A binder for this site on the Corynebacterium arginine repressor faces a mixed chemical problem. The target presents a largely nonpolar sheet face, a strand edge offering backbone hydrogen bonds, and a rim of charged side chains. The starting minibinder, 83 residues long, meets these with two helices and two strands. All structures and binding effects described here are inferred by computation, not observed in experiments.

Target sequence: MIPQSRLARHQKIRDILAAEEIHNQVQLAEALGEFGIEVTQTTLSRDLDEIGARKIKPAGGGKARYVADPETEPDPGGGAELERLRKRIRELAVGLDYSWCFAMLRTAPGGAQYLASFVDRADLPEVVGCTAGDDTIFLLAREPATGKDVYEILRGLRGED

Starting binder: SRRVRRELRRLLRQLEQLFQEVMVAFRAGDREGLRRIARELRRVFERLARLHREHFPFGDDHVRFRVPFGGGSFWIYFRRRAQ

In silico complex, binder last:
């Protein structure tokens, strides 16, 4: 069982990472300090490991930021997952493609598993399932949809006219 | 059970191989290969869905597996739909 103070600290870290672009542990410690939470660098490193945090690079370039593992977040329900996917695709997708019954998303190294979690949670009826490596996601289309159909959905989410 | 764990390990090995094959076929534009891989993936997903339903009959329809390979891993996401 995880102590209540650690659970509360972990949730605050997740909230901060979701609300702010945190690029290093110094920034995170400062943000926690604004909420009255003081932690050593060692404790903070362990907290980040325990919530599955990793750094991801945005598609448009710029510094990598910390994100928590989406599986540790509450299920928002009610269609909010599609908007979360839209935001993450715009942030992370460096490429979209399709071939036959597959669509493909590419990210910077380390970003694909994070983005795929949002694809899964969006529960797209056109998608049977997906696989995610380090920088590539393959999405298998559910018949009668094709890889192109899935690609067009993803393209629309990314905001391509 | 021991039988279920053995079948699960076999299916996850198939998924690892199929993921590597899809990487190659996709880059090569090998449409016939992609069709074969898709059929195999659908069959593996069906088997995994059956195993998952038998052991978690009231659980969520979303299934997620982490599959180690090489020096890293990949994730597999699918829905266990009853059809």
């Amino acid at each position: 069982m995880i102590p209540q103070s650690r659970l509360a600290r972990h949730q605050k870290i997740r909230d901060i990472l979701a609300a702010e672009e945190i690029h290093n542990q110094v920034q995170l410690a400062e943000a926690l300090g604004e909420f009255g939470i003081e932690v050593t660098q060692t404790t903070l490193s362990r907290d980040l490991d325990e919530i599955g945090a990793r750094k991801i690079k945005p598609a448009g370039g710029g510094k990598a930021r910390y994100v928590a593992d989406p599986e540790t977040e509450p299920d928002p329900g009610g269609g909010a997952e599609l908007e979360r996917l839209r935001k993450r695709i715009r942030e992370l997708a460096v490429g979209l493609d399709y071939s036959w019954c597959f669509a493909m998303l590419r990210t910077a190294p380390g970003g694909a598993q994070y983005l795929a979690s949002f694809v899964d949670r969006a529960d797209l009826p056109e998608v049977v399932g997906c696989t995610a490596g380090d920088d590539t996601i393959f999405l298998l289309a559910r018949e009668p949809a094709t890889g192109k159909d899935v690609y067009e959905i993803l393209r629309g989410l990314r905001g391509e006219d | 059970s021991r039988r279920v764990r053995r079948e699960l390990r076999r299916l996850l090995r198939q998924l690892e191989q199929l993921f590597q094959e899809v990487m190659v076929a996709f880059r090569a534009g090998d449409r016939e290969g992609l069709r074969r891989i898709a059929r195999e993936l659908r069959r593996v997903f069906e088997r995994l869905a059956r195993l998952h339903r038998e052991h978690f009959p009231f659980g969520d329809d979303h299934v997620r597996f982490r599959v180690p390979f090489g020096g890293g891993s990949f994730w597999i996401y699918f829905r266990r739909r009853a059809q």

Mutations always refer to the binder, and each variant is built on and compared with the best design so far.

According to the structural model, p.Phe26Val leaves binding unaffected. In the first helix, Phe26 lies across target Asp97, Tyr98, Ser99, Phe102, Met104 and Phe138, whereas valine only grazes Ser99. New contacts from the second helix to target Cys101 and Leu140 may compensate. The starting design stays.

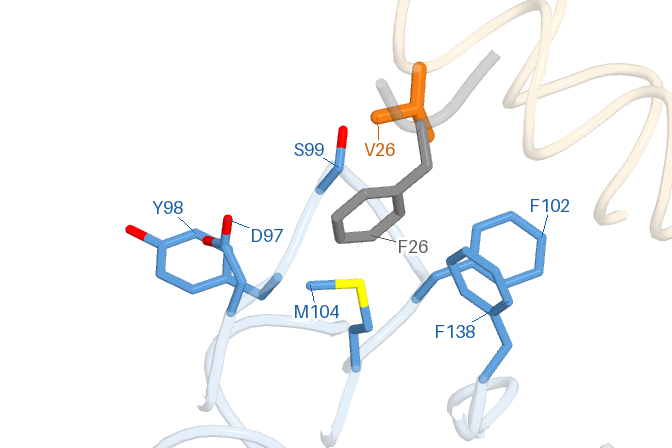
Close-up of p.Phe26Val near target Phe102, Met104 and Phe138, with the old side chain gray, the new one orange and target residues blue. Each close-up shows one of several predicted models, with close polar atoms joined by dashes; only those that persist from model to model count as bonds in the text.

For p.Arg42Leu, the predicted affinity holds steady. This second-helix arginine forms a salt bridge with target Glu143 and a hydrogen bond to the Ala141 backbone. Leucine gives up both but keeps touching target Leu140 and reaches Val128, apparently an even trade of polar for nonpolar contact. It is not retained.

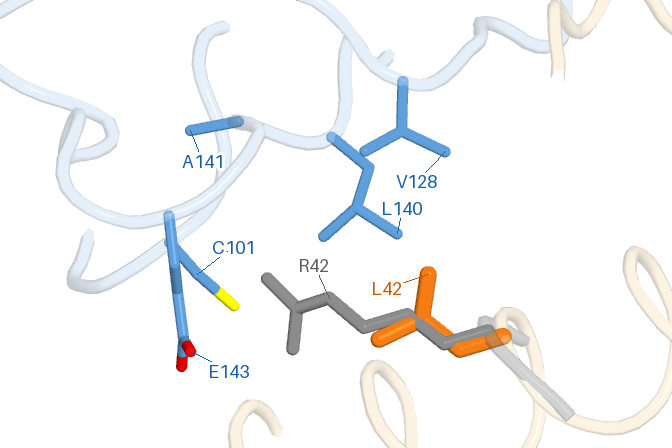
Position 42 in p.Arg42Leu, with target Val128, Leu140, Ala141 and Glu143.

By the model's reckoning, p.Ala38Ile is a much weaker binder, with no reliable placement on the target. Ala38, in the second helix, rests against target Phe102, where there is probably too little room for a branched side chain.

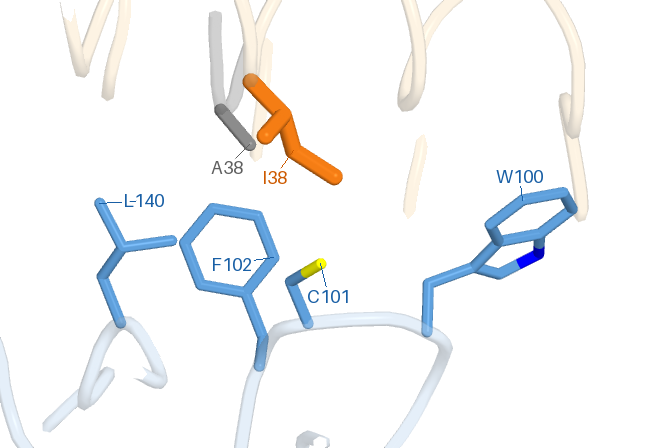
The p.Ala38Ile mutation beside target Cys101 and Phe102.

With p.Phe19Met/p.Phe26Met applied, predicted binding is greatly reduced, and the complex becomes uncertain. Both original rings contact target Phe138, and Phe19 also covers Thr131. Flexible methionines may replace these flat surfaces poorly, though neither mutation can be blamed individually.

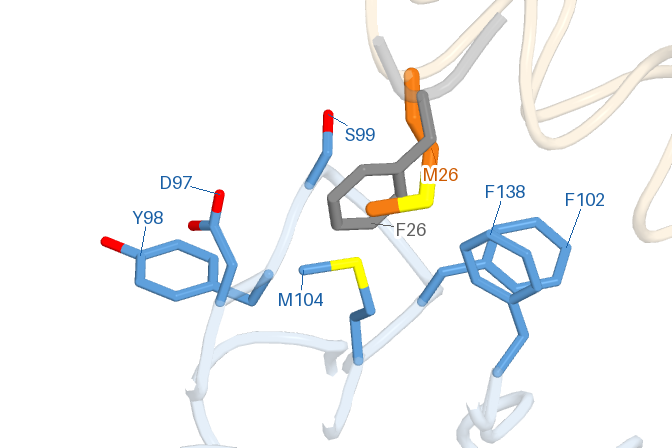
The p.Phe26Met mutation with target Tyr98, Phe102, Met104 and Phe138.

In simulations of the complex, p.Phe26Leu/p.Arg64Leu is predicted to bind far less favorably and finds no dependable position. It replaces the broadly packed ring and removes the first strand's salt bridge to target Glu71. Since valine is tolerated at 26, losing the ring alone seems an insufficient explanation.

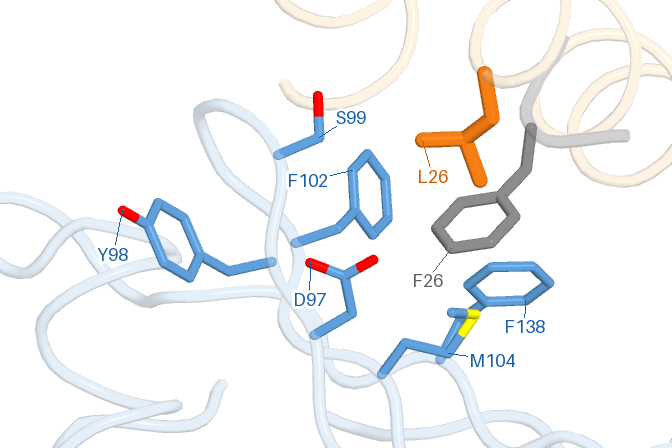
The p.Phe26Leu mutation with target Ser99, Phe102 and Phe138.

All told, p.Phe26Val/p.His62Arg is expected to bind no differently. Val26 makes no lasting contact. On the first strand, His62 hydrogen-bonds to target Asp120, while arginine bridges both Asp120 and Glu71 but also approaches the positive Arg121. Attraction and repulsion may cancel, and the starting design remains.

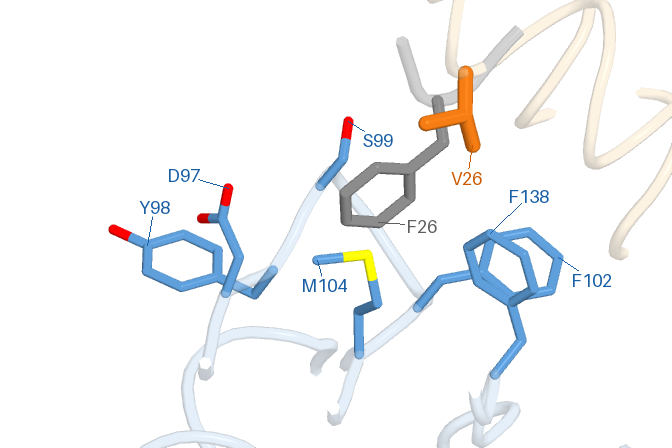
The p.Phe26Val mutation with target Asp97, Ser99, Phe102 and Met104.

The structural model finds that p.Phe45Tyr leaves binding unchanged. The second-helix ring still contacts target Val128, and tyrosine adds Gly129 and a hydrogen bond to Thr131. Meanwhile, binder Trp75 loses its hydrogen bond to target Gln113, perhaps offsetting the gain. The mutation is set aside.

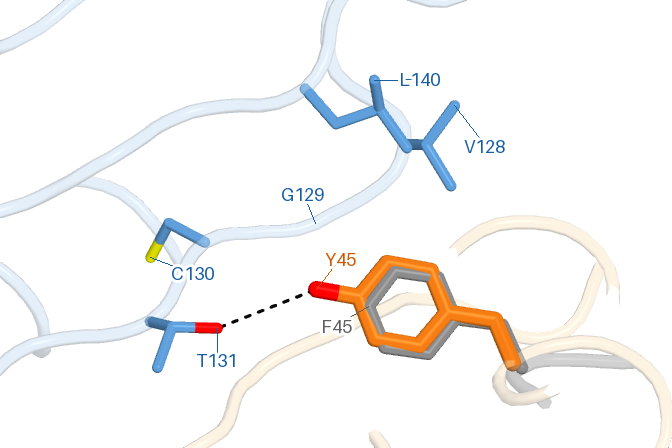
The p.Phe45Tyr mutation near target Val128, Gly129 and Thr131.

For p.Phe74Leu, the predicted affinity improves. On the second strand, both side chains merely brush target Thr131, Ala132 and Gly133, and leucine gives up a faint contact with Gln113. Binder Phe45 now reaches target Gly129, so the smaller residue may let the surfaces settle together. This becomes the best design so far.

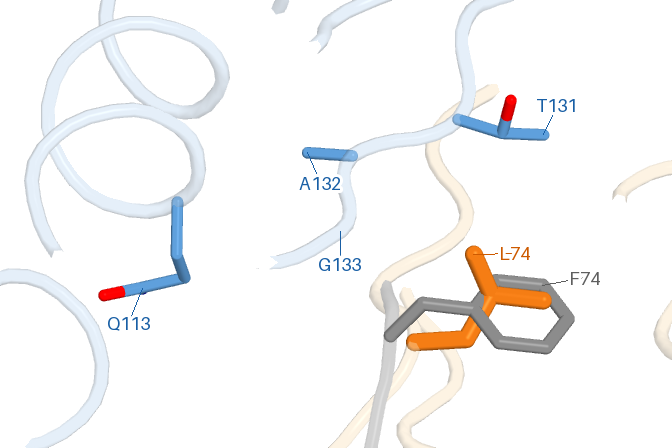
The p.Phe74Leu mutation beside target Thr131, Ala132 and Gly133.

By the model's reckoning, p.Phe26Val/p.Arg79Lys is a far weaker binder. Val26 again loses the ring's contacts, while lysine preserves the second strand's salt bridge to target Asp123. Binder Arg81 loses its own bridge to Asp123, and Phe19 and Ile76 lose some packing. Given the earlier tolerance of valine, these changes do not clearly explain so large a drop.

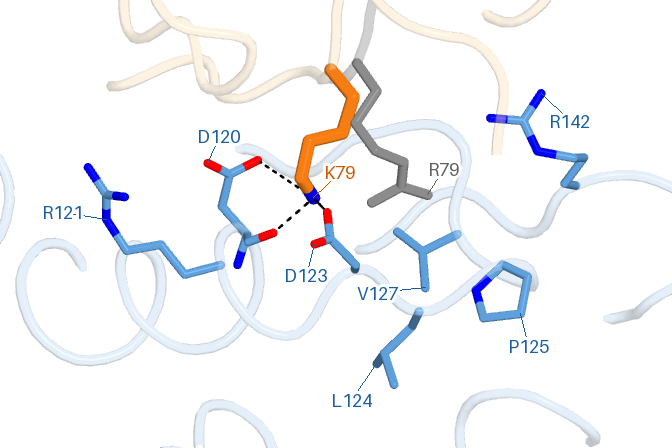
The p.Arg79Lys mutation with target Asp120, Asp123 and Arg142.

With p.Ala38Gly/p.Arg79Lys applied, binding is predicted to be maintained. Glycine loosens the packing against target Cys101 and Phe102, and Lys79 touches target Asp123 without a salt bridge. Position 38 thus seems to tolerate shrinking better than growing, and Lys79 need not be harmful. Neither is kept.

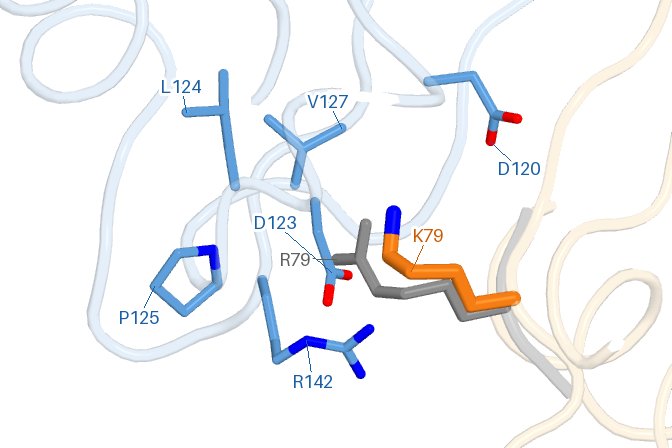
The p.Arg79Lys mutation near target Asp123, Pro125 and Val127.

In simulations, p.Phe26Met/p.Arg27Glu is predicted to bind less favorably. Methionine retains only target Ser99 and Phe138 from the ring's contacts, and neither residue at 27 steadily engages the target. Lost packing may contribute, but valine can lose more without penalty, so the charge reversal may matter too.

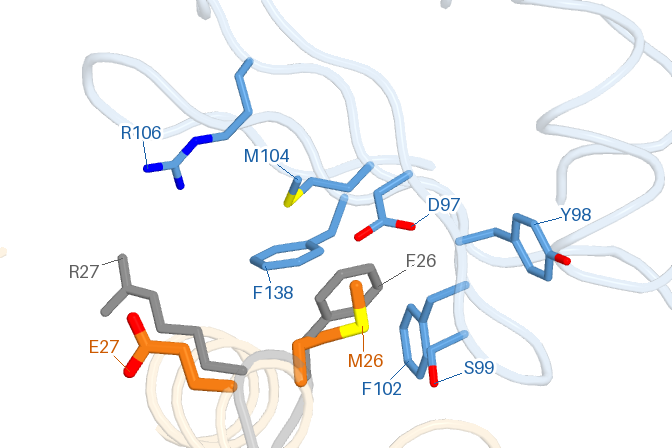
The p.Phe26Met/p.Arg27Glu pair with target Ser99, Arg106 and Phe138.

All told, p.Leu74Thr/p.Arg79Met is predicted to bind much more weakly. Thr74 only skims target Gln113, and uncharged Met79 abandons the bridge to target Asp123. Between them, Tyr77 stops packing against target Cys130, suggesting that the two mutations together unsettle the second strand.

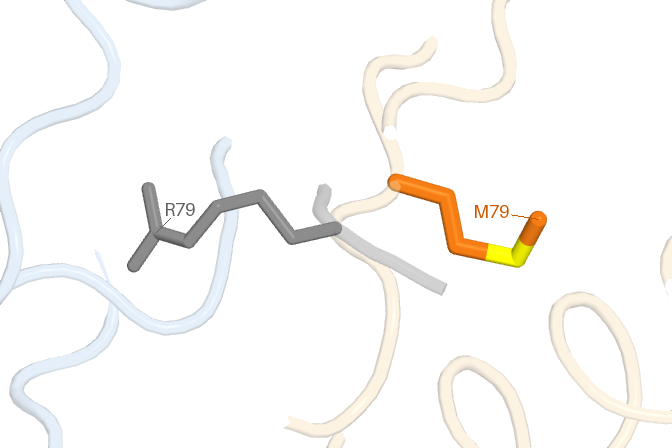
The p.Arg79Met mutation, with the old binder laid onto the new pose and no target residue near enough to draw.

According to the model, p.Asp60Asn/p.Arg81Phe leaves binding unaffected. Both positions lie in loops. Neither residue at 60 holds a target contact, and Phe81 forfeits the arginine's salt bridge to target Asp123. That bridge appears dispensable, and the best design so far stands.

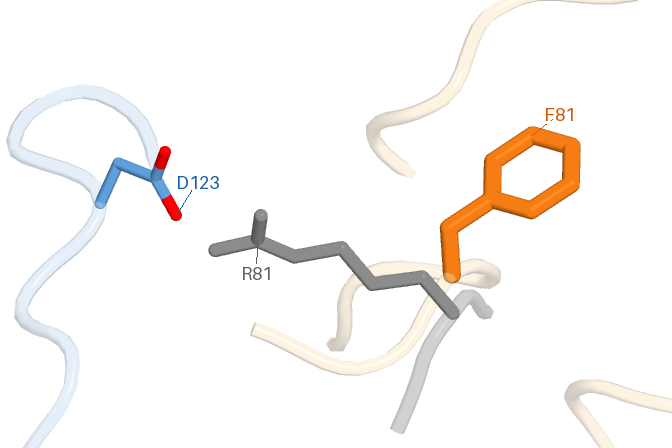
The p.Arg81Phe mutation and target Asp123.

For p.Val22Lys/p.Ala38Leu, the predicted affinity declines sharply, and no trustworthy complex emerges. Val22, in the first helix, normally nestles against target Phe102 and Phe138, an unfriendly setting for a charge. Leucine probably crowds position 38, as isoleucine seems to. Either could account for the loss.

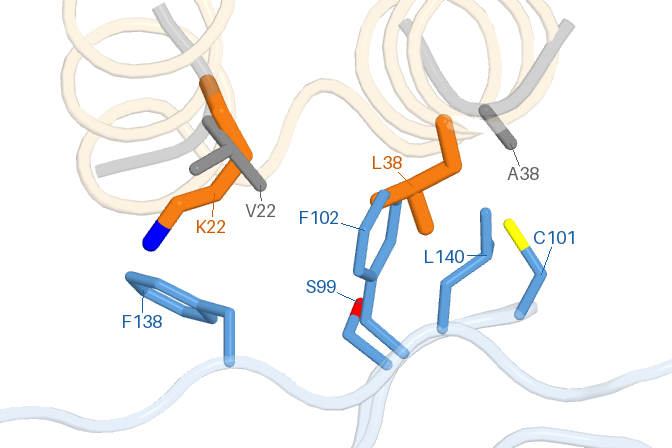
The p.Val22Lys/p.Ala38Leu variant laid onto the earlier design's pose, with target Cys101, Phe102 and Phe138.

By the model's reckoning, p.Phe65Tyr/p.Tyr77Leu is a stronger binder. Position 65, on the first strand, has no steady target contact before or after. Leu77 drops the contact with target Ser117 but keeps Ala116, Asp120 and Cys130, including the backbone hydrogen bond to Cys130. Binder Asp60 and His62 now engage target Arg121, although His62 loses its hydrogen bond to Asp120. A smaller residue at 77 may permit this rearrangement, but its effect cannot be separated from that of Tyr65. Both join Leu74 in the best design so far.

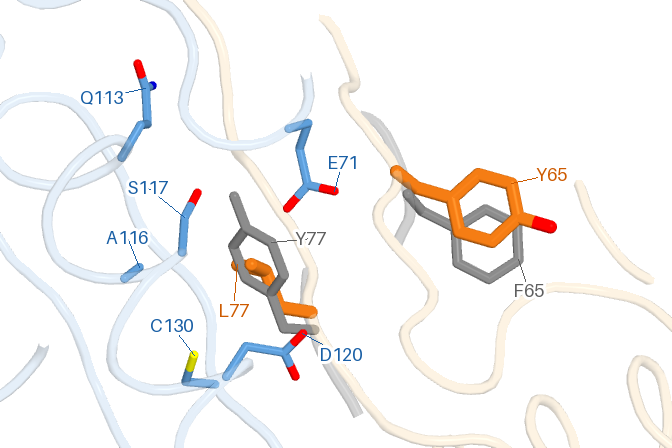
The p.Phe65Tyr/p.Tyr77Leu pair with target Ala116, Ser117, Asp120 and Cys130.

With p.Phe19Trp/p.Leu34Arg applied, binding is expected to be reduced. Trp19 keeps target Thr131 but loses Phe138. In the second helix, Arg34 hydrogen-bonds to target Ser99 but gives up leucine's contacts with Trp100 and Phe102, and binder Phe26 also slips off Phe102. One polar bond is probably poor payment for so much packing on aromatic rings.

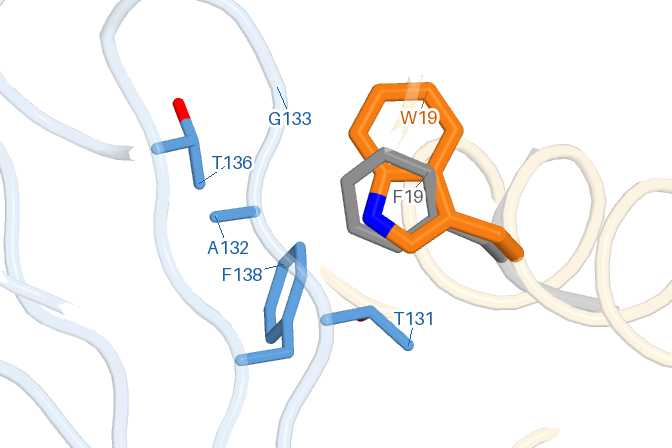
The p.Phe19Trp mutation near target Thr131 and Phe138.

In simulations, p.Arg64Ala/p.Trp75Leu is predicted to bind as favorably as the best design so far. Alanine loses the arginine's salt bridge to target Asp69 and its contact with Glu71, while binder Arg66 gains a hydrogen bond to target Gln113. Like tryptophan, Leu75 lies against Gln113 and pairs its backbone with target Ala132, so the large ring seems unnecessary. The pair is not adopted.

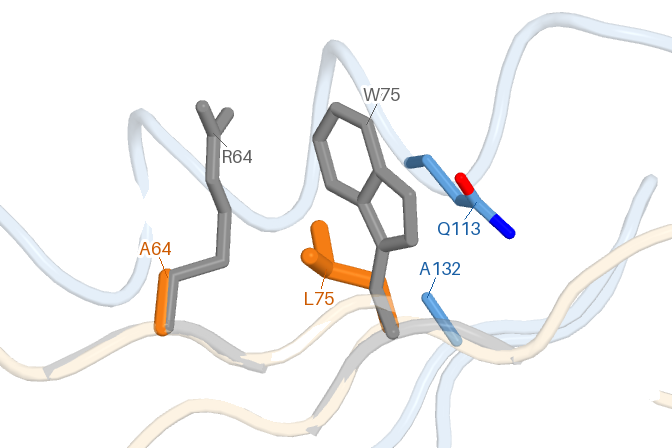
The p.Arg64Ala/p.Trp75Leu variant with target Gln113 and Ala132, the old binder laid onto the new pose.

All told, p.Arg66Leu/p.Trp75Leu is predicted to bind more strongly. Leu75 again preserves the contacts with target Gln113 and Ala132. On the first strand, Arg66 has no steady partner, and leucine only brushes Gln113. The contacts do little to explain the gain, which could reflect Leu66, the retention of Arg64, or their combination with Leu75. Both mutations are kept.

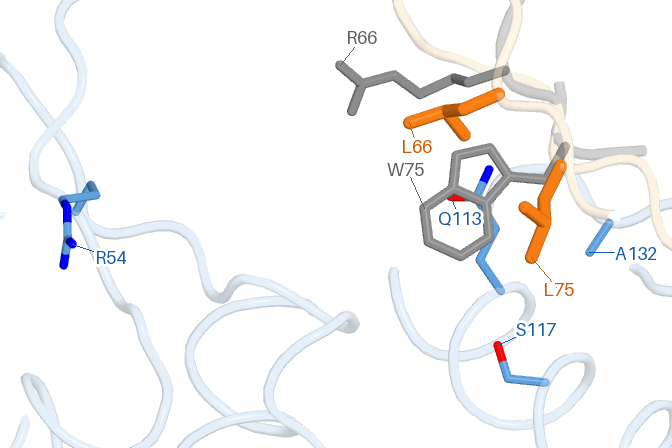
The p.Arg66Leu/p.Trp75Leu pair with target Gln113, Ser117 and Ala132.

This variant is the best overall. It carries p.Phe65Tyr/p.Arg66Leu/p.Phe74Leu/p.Trp75Leu/p.Tyr77Leu, has a confidently modelled interface, and is predicted to bind far better than the starting design.

Final binder: SRRVRRELRRLLRQLEQLFQEVMVAFRAGDREGLRRIARELRRVFERLARLHREHFPFGDDHVRYLVPFGGGSLLILFRRRAQ

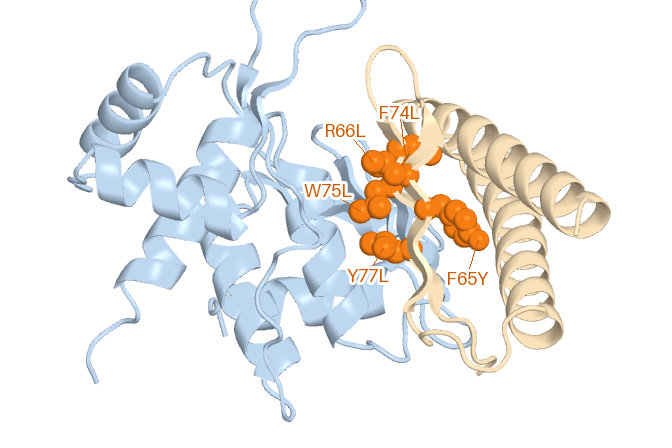
The whole final complex, with the target pale blue, the binder pale orange and side chains that differ from the start as orange spheres.

The predictions favor nonpolar cover over target Phe102 and Phe138, supplied by binder Phe19, Val22, Met23, Phe26, Leu34 and Leu41, with a small residue at 38. Phenylalanine is the safer choice at 26, since valine is tolerated only in some combinations. Along the target's strand edge, they favor backbone hydrogen bonds from binder positions 75 and 77 to target Ala132 and Cys130, with leucines in place of aromatic rings at 74, 75 and 77.

At the rim, the favored design pairs binder Asp60 with target Arg121, His62 with Asp120, and Arg79 with Asp123, while the salt bridges from binder positions 42, 64 and 81 appear expendable. The predictions argue against bulk at 38 and, less firmly because the mutations come in pairs, against charges at 22 or 34, replacing Phe19, or combining a polar residue at 74 with an uncharged one at 79.